# Designing a nanobody against ribosome-binding factor A

The surface this nanobody covers is a helical stretch of ribosome-binding factor A from Rickettsiales, together with a neighbouring loop. Leucines and isoleucines form an oily patch there, bordered by charged side chains.

Target sequence: MTYQYKKPPTNRQLKVSELIKQEMAMIFAKGEIFLPELEKIPVTVTDVKISADLKISTIFINPLDDKIDKDLIKALNILAPEYRKKISNRINLKFSPQIRFQIDKFIDEKINIEKLFDKVNAN

Starting nanobody: QVQLQESGGGLVQAGGSLRLSCAASAAFSDISVMGWYRQAPGKERAAAAAALRSGITLAADSVKGRFTISRDNAKNTVYLQMNSLKPEDTAVYYCAAILSDEDNYLYWGQGTQVTVSS

All structures here are computed, and the effect of each sequence change is inferred from how a model rates the predicted interface, with nothing measured.

Residues are numbered sequentially along each chain, without an antibody numbering scheme. Substitutions are always in the nanobody, whose binding loops are CDR1, CDR2 and CDR3. Each mutant is built on and compared with the incumbent, the best design so far.

## 1. G55W

Q: G55 in CDR2 only brushes the target's F34 and P36. What does tryptophan do here?

A: Predicted affinity is far lower, and the model cannot place the mutant reliably. The loop may lack room for a large ring, or need a backbone shape that glycine adopts most easily.

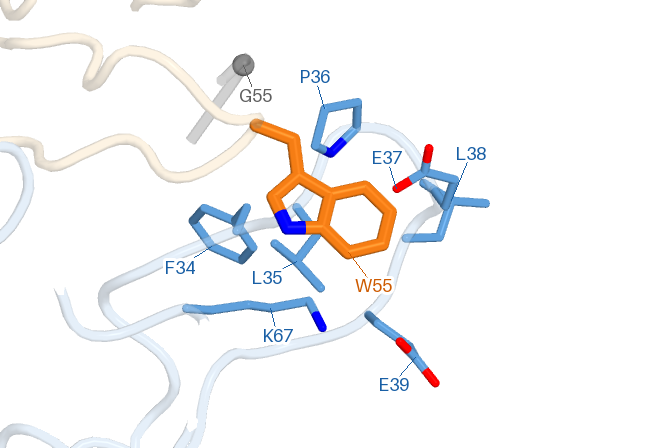
G55W overlaid on the incumbent's pose near target F34, L35 and P36, with the old side chain gray, the new one orange and target residues blue. These views use one predicted model apiece and draw its polar contacts as dashes; the text follows the consensus of the predictions, so the two can differ.

## 2. L52A

Q: L52 in CDR2 rests against target D71, L72 and A75. How does alanine compare?

A: It is predicted to weaken binding greatly, leaving no dependable pose. A lone methyl group probably cannot fill the space that leucine occupies against the helix.

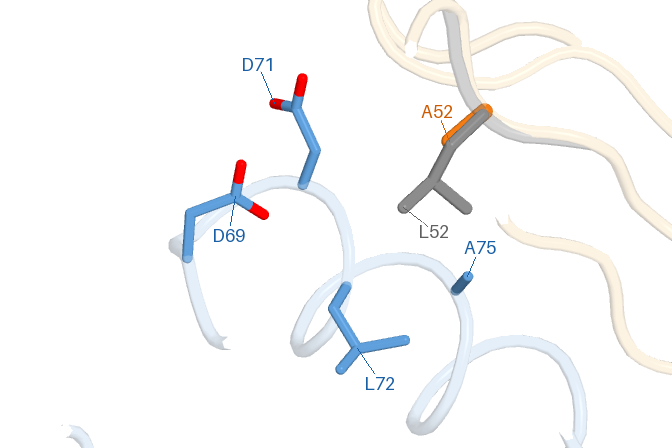
L52A overlaid on the incumbent's pose beside target D71, L72 and A75.

## 3. S100Y

Q: S100 in CDR3 shares a backbone hydrogen bond with target K74. What follows from a change to tyrosine?

A: The predicted loss is large, and the docking becomes uncertain. A backbone bond need not depend on the side chain, but the bulky ring may shift the loop that presents it.

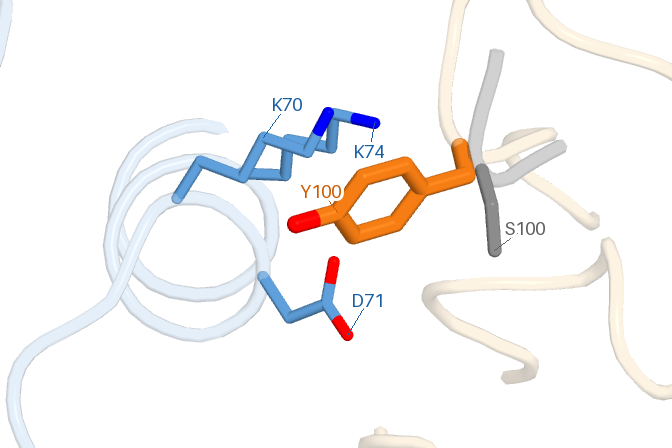
S100Y overlaid on the incumbent's pose near target K70, D71 and K74.

## 4. L52Y

Q: How does tyrosine fare in place of L52, against target D71, L72 and A75?

A: By the model, this mutant is much less likely to bind and has no settled position. Together with the alanine result, this suggests a site that suits a medium-sized aliphatic side chain.

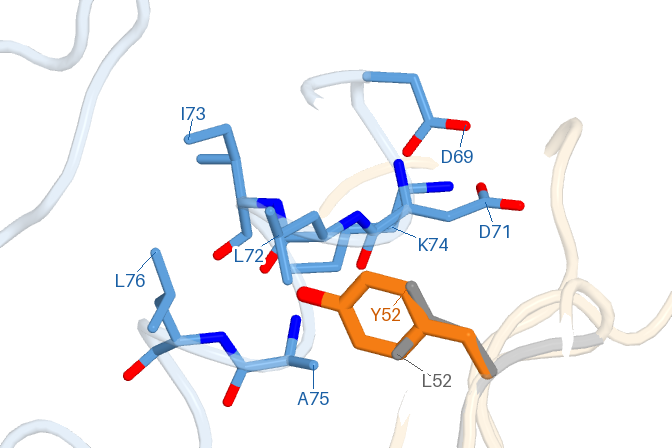
L52Y overlaid on the incumbent's pose along target D71, L72 and A75.

## 5. S32E

Q: S32 in CDR1 hydrogen-bonds to target D71. What happens with glutamate?

A: Predicted affinity is much lower, with no trustworthy complex. Replacing a small hydroxyl donor with a negative charge beside an aspartate plausibly trades a hydrogen bond for repulsion.

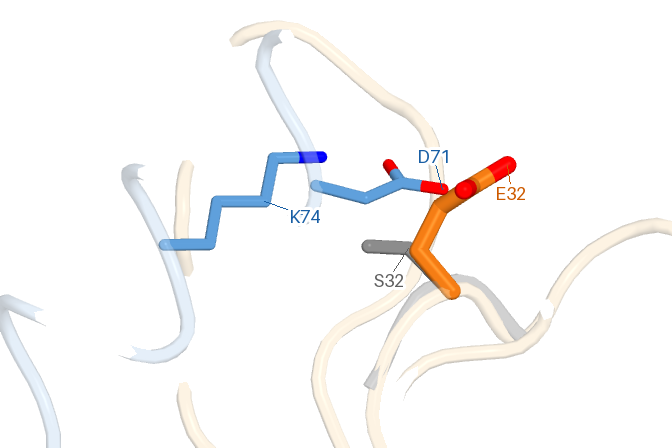
S32E overlaid on the incumbent's pose near target D71 and K74.

## 6. G55F, I56S, E102K, N104Q

Q: In CDR2, G55 grazes target F34 and P36, and I56 lies against target I41. In CDR3, E102 has a backbone hydrogen bond with target K74, which N104 scarcely reaches. What do these substitutions do together?

A: They bring a large predicted loss and an unresolved pose. Bulk at 55, less hydrophobic surface at 56 and a positive charge near the target's lysine could each contribute, but their effects cannot be separated.

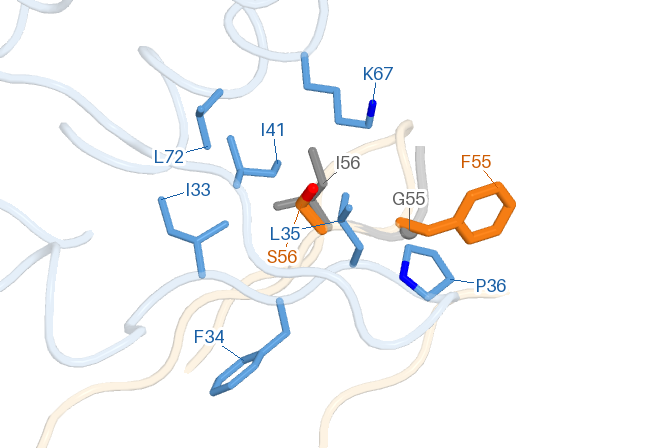
I56S and G55F overlaid on the incumbent's pose near target F34, P36 and I41.

## 7. S32A, L52A, L99E, D103E

Q: S32 hydrogen-bonds to target D71, and L52 contacts target D71, L72 and A75. In CDR3, L99 makes a backbone hydrogen bond with target K74, which D103 just grazes. How does this combination fare?

A: Binding is predicted to be far weaker, and no clear arrangement emerges. L52A alone already causes a large predicted loss, so this says little about the other substitutions.

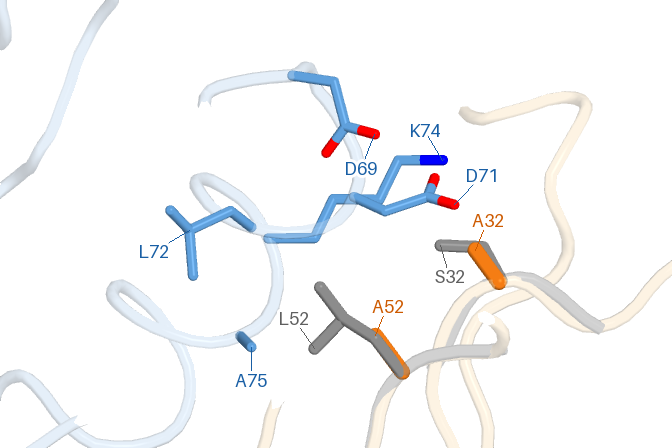
L52A and S32A overlaid on the incumbent's pose near target D71, L72 and A75.

## 8. S54G

Q: S54 in CDR2 makes only glancing contact with target P36. What does removing its side chain do?

A: The mutant is far less likely to bind, by the model, which cannot dock it confidently. So faint a contact does not explain this. A second glycine beside G55 might make the loop too flexible.

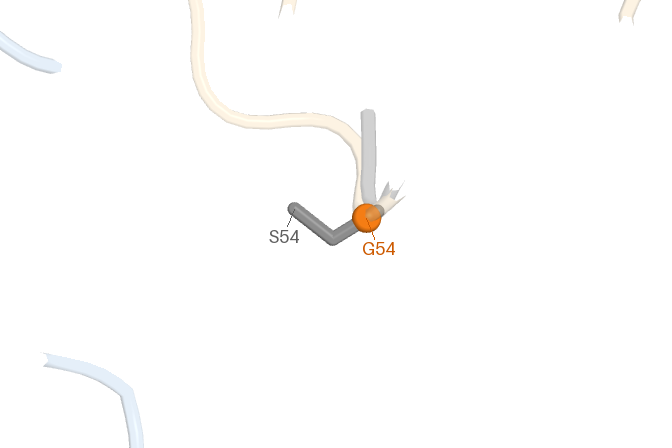
S54G overlaid on the incumbent's pose, with no target residue close enough to be drawn.

## 9. D103H

Q: D103 sits at the edge of contact with target K74. How does histidine compare?

A: Predicted affinity is far lower, and the placement is unreliable. The sparse contact offers little explanation, although aspartate may attract the lysine from a distance or help shape CDR3.

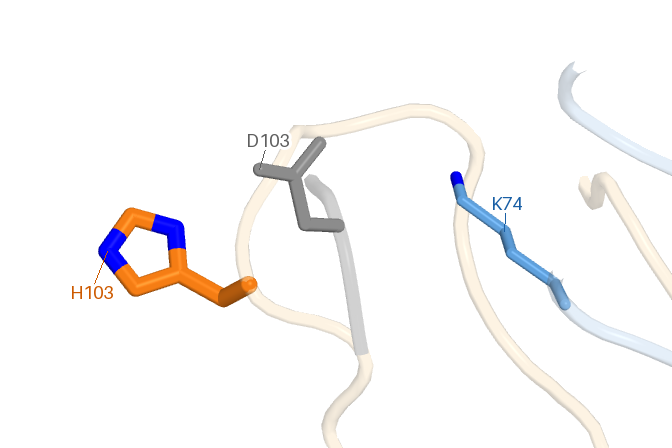
D103H with target K74.

## 10. I98L

Q: I98 in CDR3 leans on target K74 and I78. What does its isomer leucine do?

A: It is predicted to weaken binding sharply, with no convincing pose. Size and hydrophobicity hardly change, so isoleucine's branch near the backbone may matter for the fit or the loop's shape.

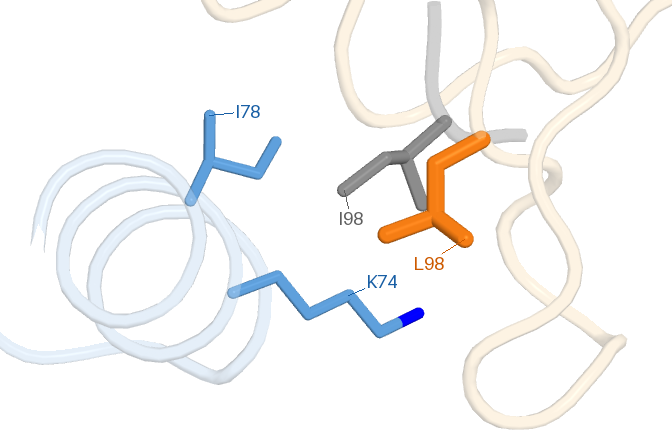
I98L with target K74 and I78.

## 11. L58F

Q: L58 in CDR2 nestles among target I33, A75, L76 and L79. How does phenylalanine fare there?

A: The result is a predicted loss, and the model is unsure where the nanobody sits. This hydrophobic hollow between loop and helix probably fits leucine better than a flat, rigid ring.

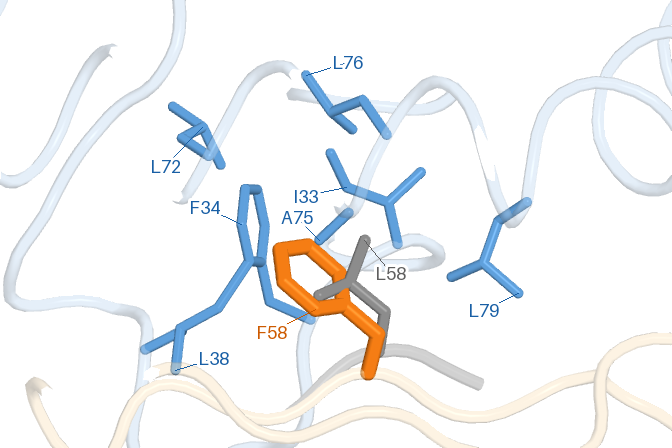
L58F among target I33, A75, L76 and L79.

## 12. I56K

Q: I56 touches target I41. What is the effect of lysine?

A: Predicted affinity is lower, and the pose is left in doubt. A charged, flexible chain is probably a poorer partner for the target's isoleucine.

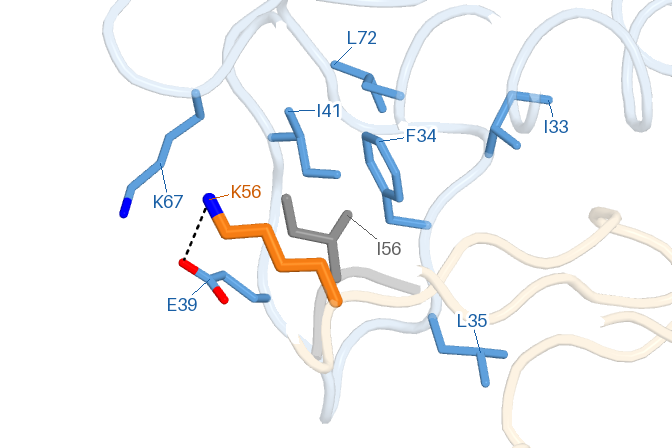
I56K near target L35, I41 and K67.

## 13. G55I

Q: What happens when G55, lightly touching target F34 and P36, becomes isoleucine?

A: The model makes binding much less likely and finds no secure placement. Tryptophan and isoleucine differ in shape yet fare alike, suggesting a need for glycine's small size or backbone freedom.

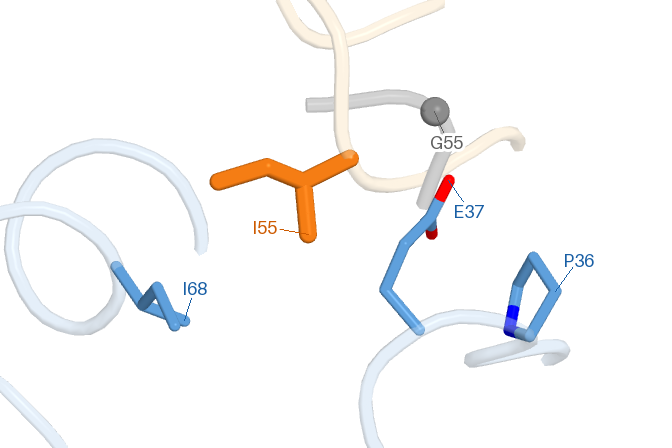
G55I near target P36, E37 and I68.

## 14. S54Q

Q: S54 only skims target P36. What does glutamine do in its place?

A: Predicted affinity is higher, and this mutant becomes the incumbent. Q54 lies against target I68 and hydrogen-bonds to target D71, while the nanobody's I56 also gains contact with I68. Glutamine's length and amide tip probably let it reach partners that serine and glycine cannot.

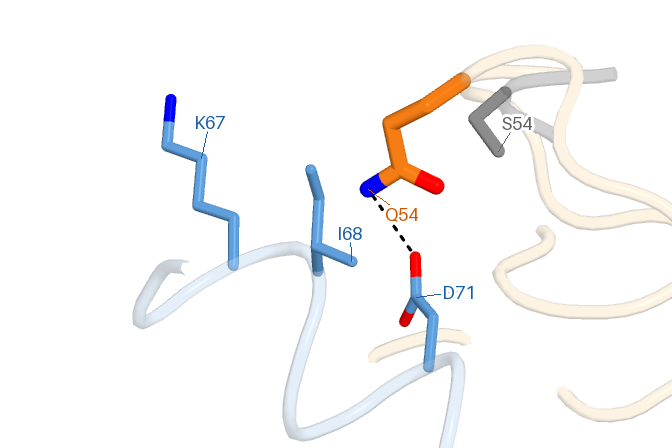
S54Q with target K67, I68 and D71.

## 15. L52I

Q: In the incumbent carrying Q54, L52 contacts target D71 and L72. How does isoleucine compare?

A: It is predicted to strengthen binding and is carried forward with Q54. I52 touches the same residues, while I56 loses its contacts with target I41 and I68, so the contacts do not explain the gain. Unlike alanine or tyrosine, isoleucine keeps leucine's size, and its branching may seat the loop better.

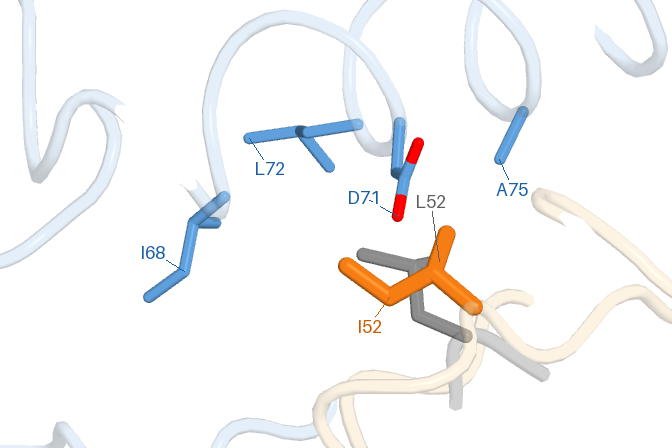
L52I with target D71, L72 and A75.

## 16. S32R, L58Y, S100T, D103L

Q: S32 hydrogen-bonds to target D71, and L58 sits among target I33, A75, L76 and L79. S100 has a backbone hydrogen bond with target K74, and D103 grazes that lysine. What do these substitutions yield together?

A: There is a large predicted loss, with no reliable docking. A polar ring in the hollow at 58 is a plausible cause, but earlier substitutions at all these positions also lowered predicted affinity, and none can be singled out.

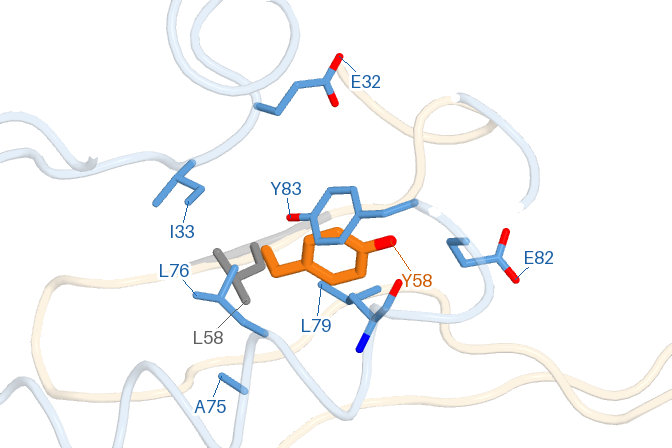
L58Y overlaid on the incumbent's pose near target I33, A75, L76 and L79.

## 17. L58F

Q: With Q54 and I52 in place, L58 still contacts target I33, A75, L76 and L79. How does phenylalanine fare in this setting?

A: Predicted affinity is again lower, though this time a pose emerges. F58 keeps those partners and adds target L72. The nanobody's K64 gains a hydrogen bond to the backbone of target G31, while its R53 stops packing against target D71. The ring may nudge CDR2 out of position, so touching more residues need not mean fitting better.

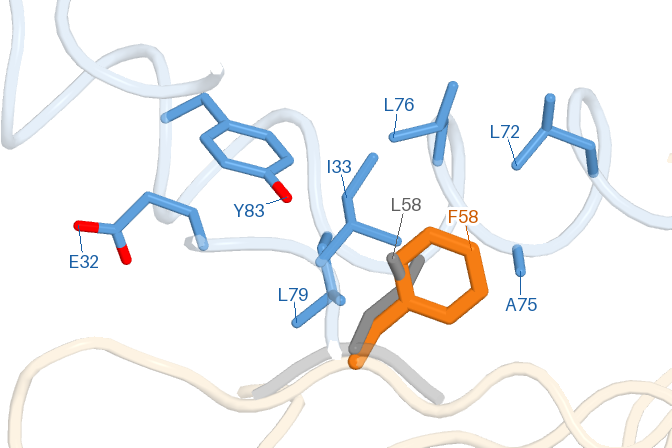
L58F among target I33, L72, A75, L76 and L79.

## 18. I31L, A50F, A59K, L106E

Q: I31 in CDR1 has no steady target contact. In CDR2, A50 grazes target A75, and A59 grazes target E32 and L79. L106 in CDR3 just reaches target I78. What do these substitutions do together?

A: They give a predicted gain, and all are kept. F50 packs against target I78 and L79, and K59 forms a backbone-to-backbone hydrogen bond with target E32. L31 and E106 remain peripheral, and the nanobody's R53 loses its packing against target D71. Fuller coverage of the oily patch and a closer hold on the loop are plausible reasons, but no substitution is tested alone.

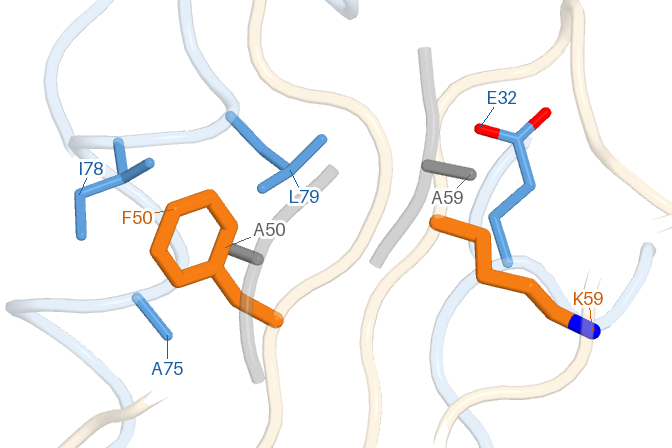
A59K and A50F with target E32, A75, I78 and L79.

## What this target wants

The best design is mutant 18, carrying I31L, A50F, L52I, S54Q, A59K and L106E. By the model, it is far more likely to bind than the starting nanobody, although its predicted interface is only moderately confident.

Final nanobody: QVQLQESGGGLVQAGGSLRLSCAASAAFSDLSVMGWYRQAPGKERAAAAFAIRQGITLKADSVKGRFTISRDNAKNTVYLQMNSLKPEDTAVYYCAAILSDEDNYEYWGQGTQVTVSS

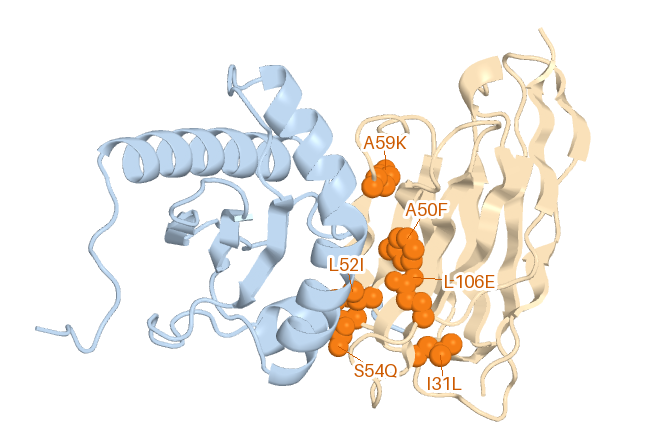
The final complex, with the target pale blue, the nanobody pale orange and side chains that differ from the start as orange spheres.

The predictions favor a well-fitted hydrophobic centre, supplied largely by CDR2. That means leucine at 58 among target I33, A75, L76 and L79, isoleucine at 52 against target D71 and L72, and isoleucine over lysine at 56, beside target L35 and I41. F50 joins framework Y37 and A47 over target I78, though its individual contribution is unknown.

Around this centre, they favor polar partners, notably glutamine at 54 reaching target D71. In the final model, the nanobody's R53 and D61 form salt bridges with target D71 and K86, respectively, and the backbones of T57 and K59 pair with target F34 and E32. Target K74 is held by hydrogen bonds from S32 and the backbones of L99 and E102, with I98 packed alongside.

The predictions argue against bulk at 55, rings at 52, 58 or 100, alanine at 52, glycine at 54 and a negative charge at 32. They also favor keeping I98 and D103, where even a change of isomer or a substitution at the edge of the interface brings a large predicted loss.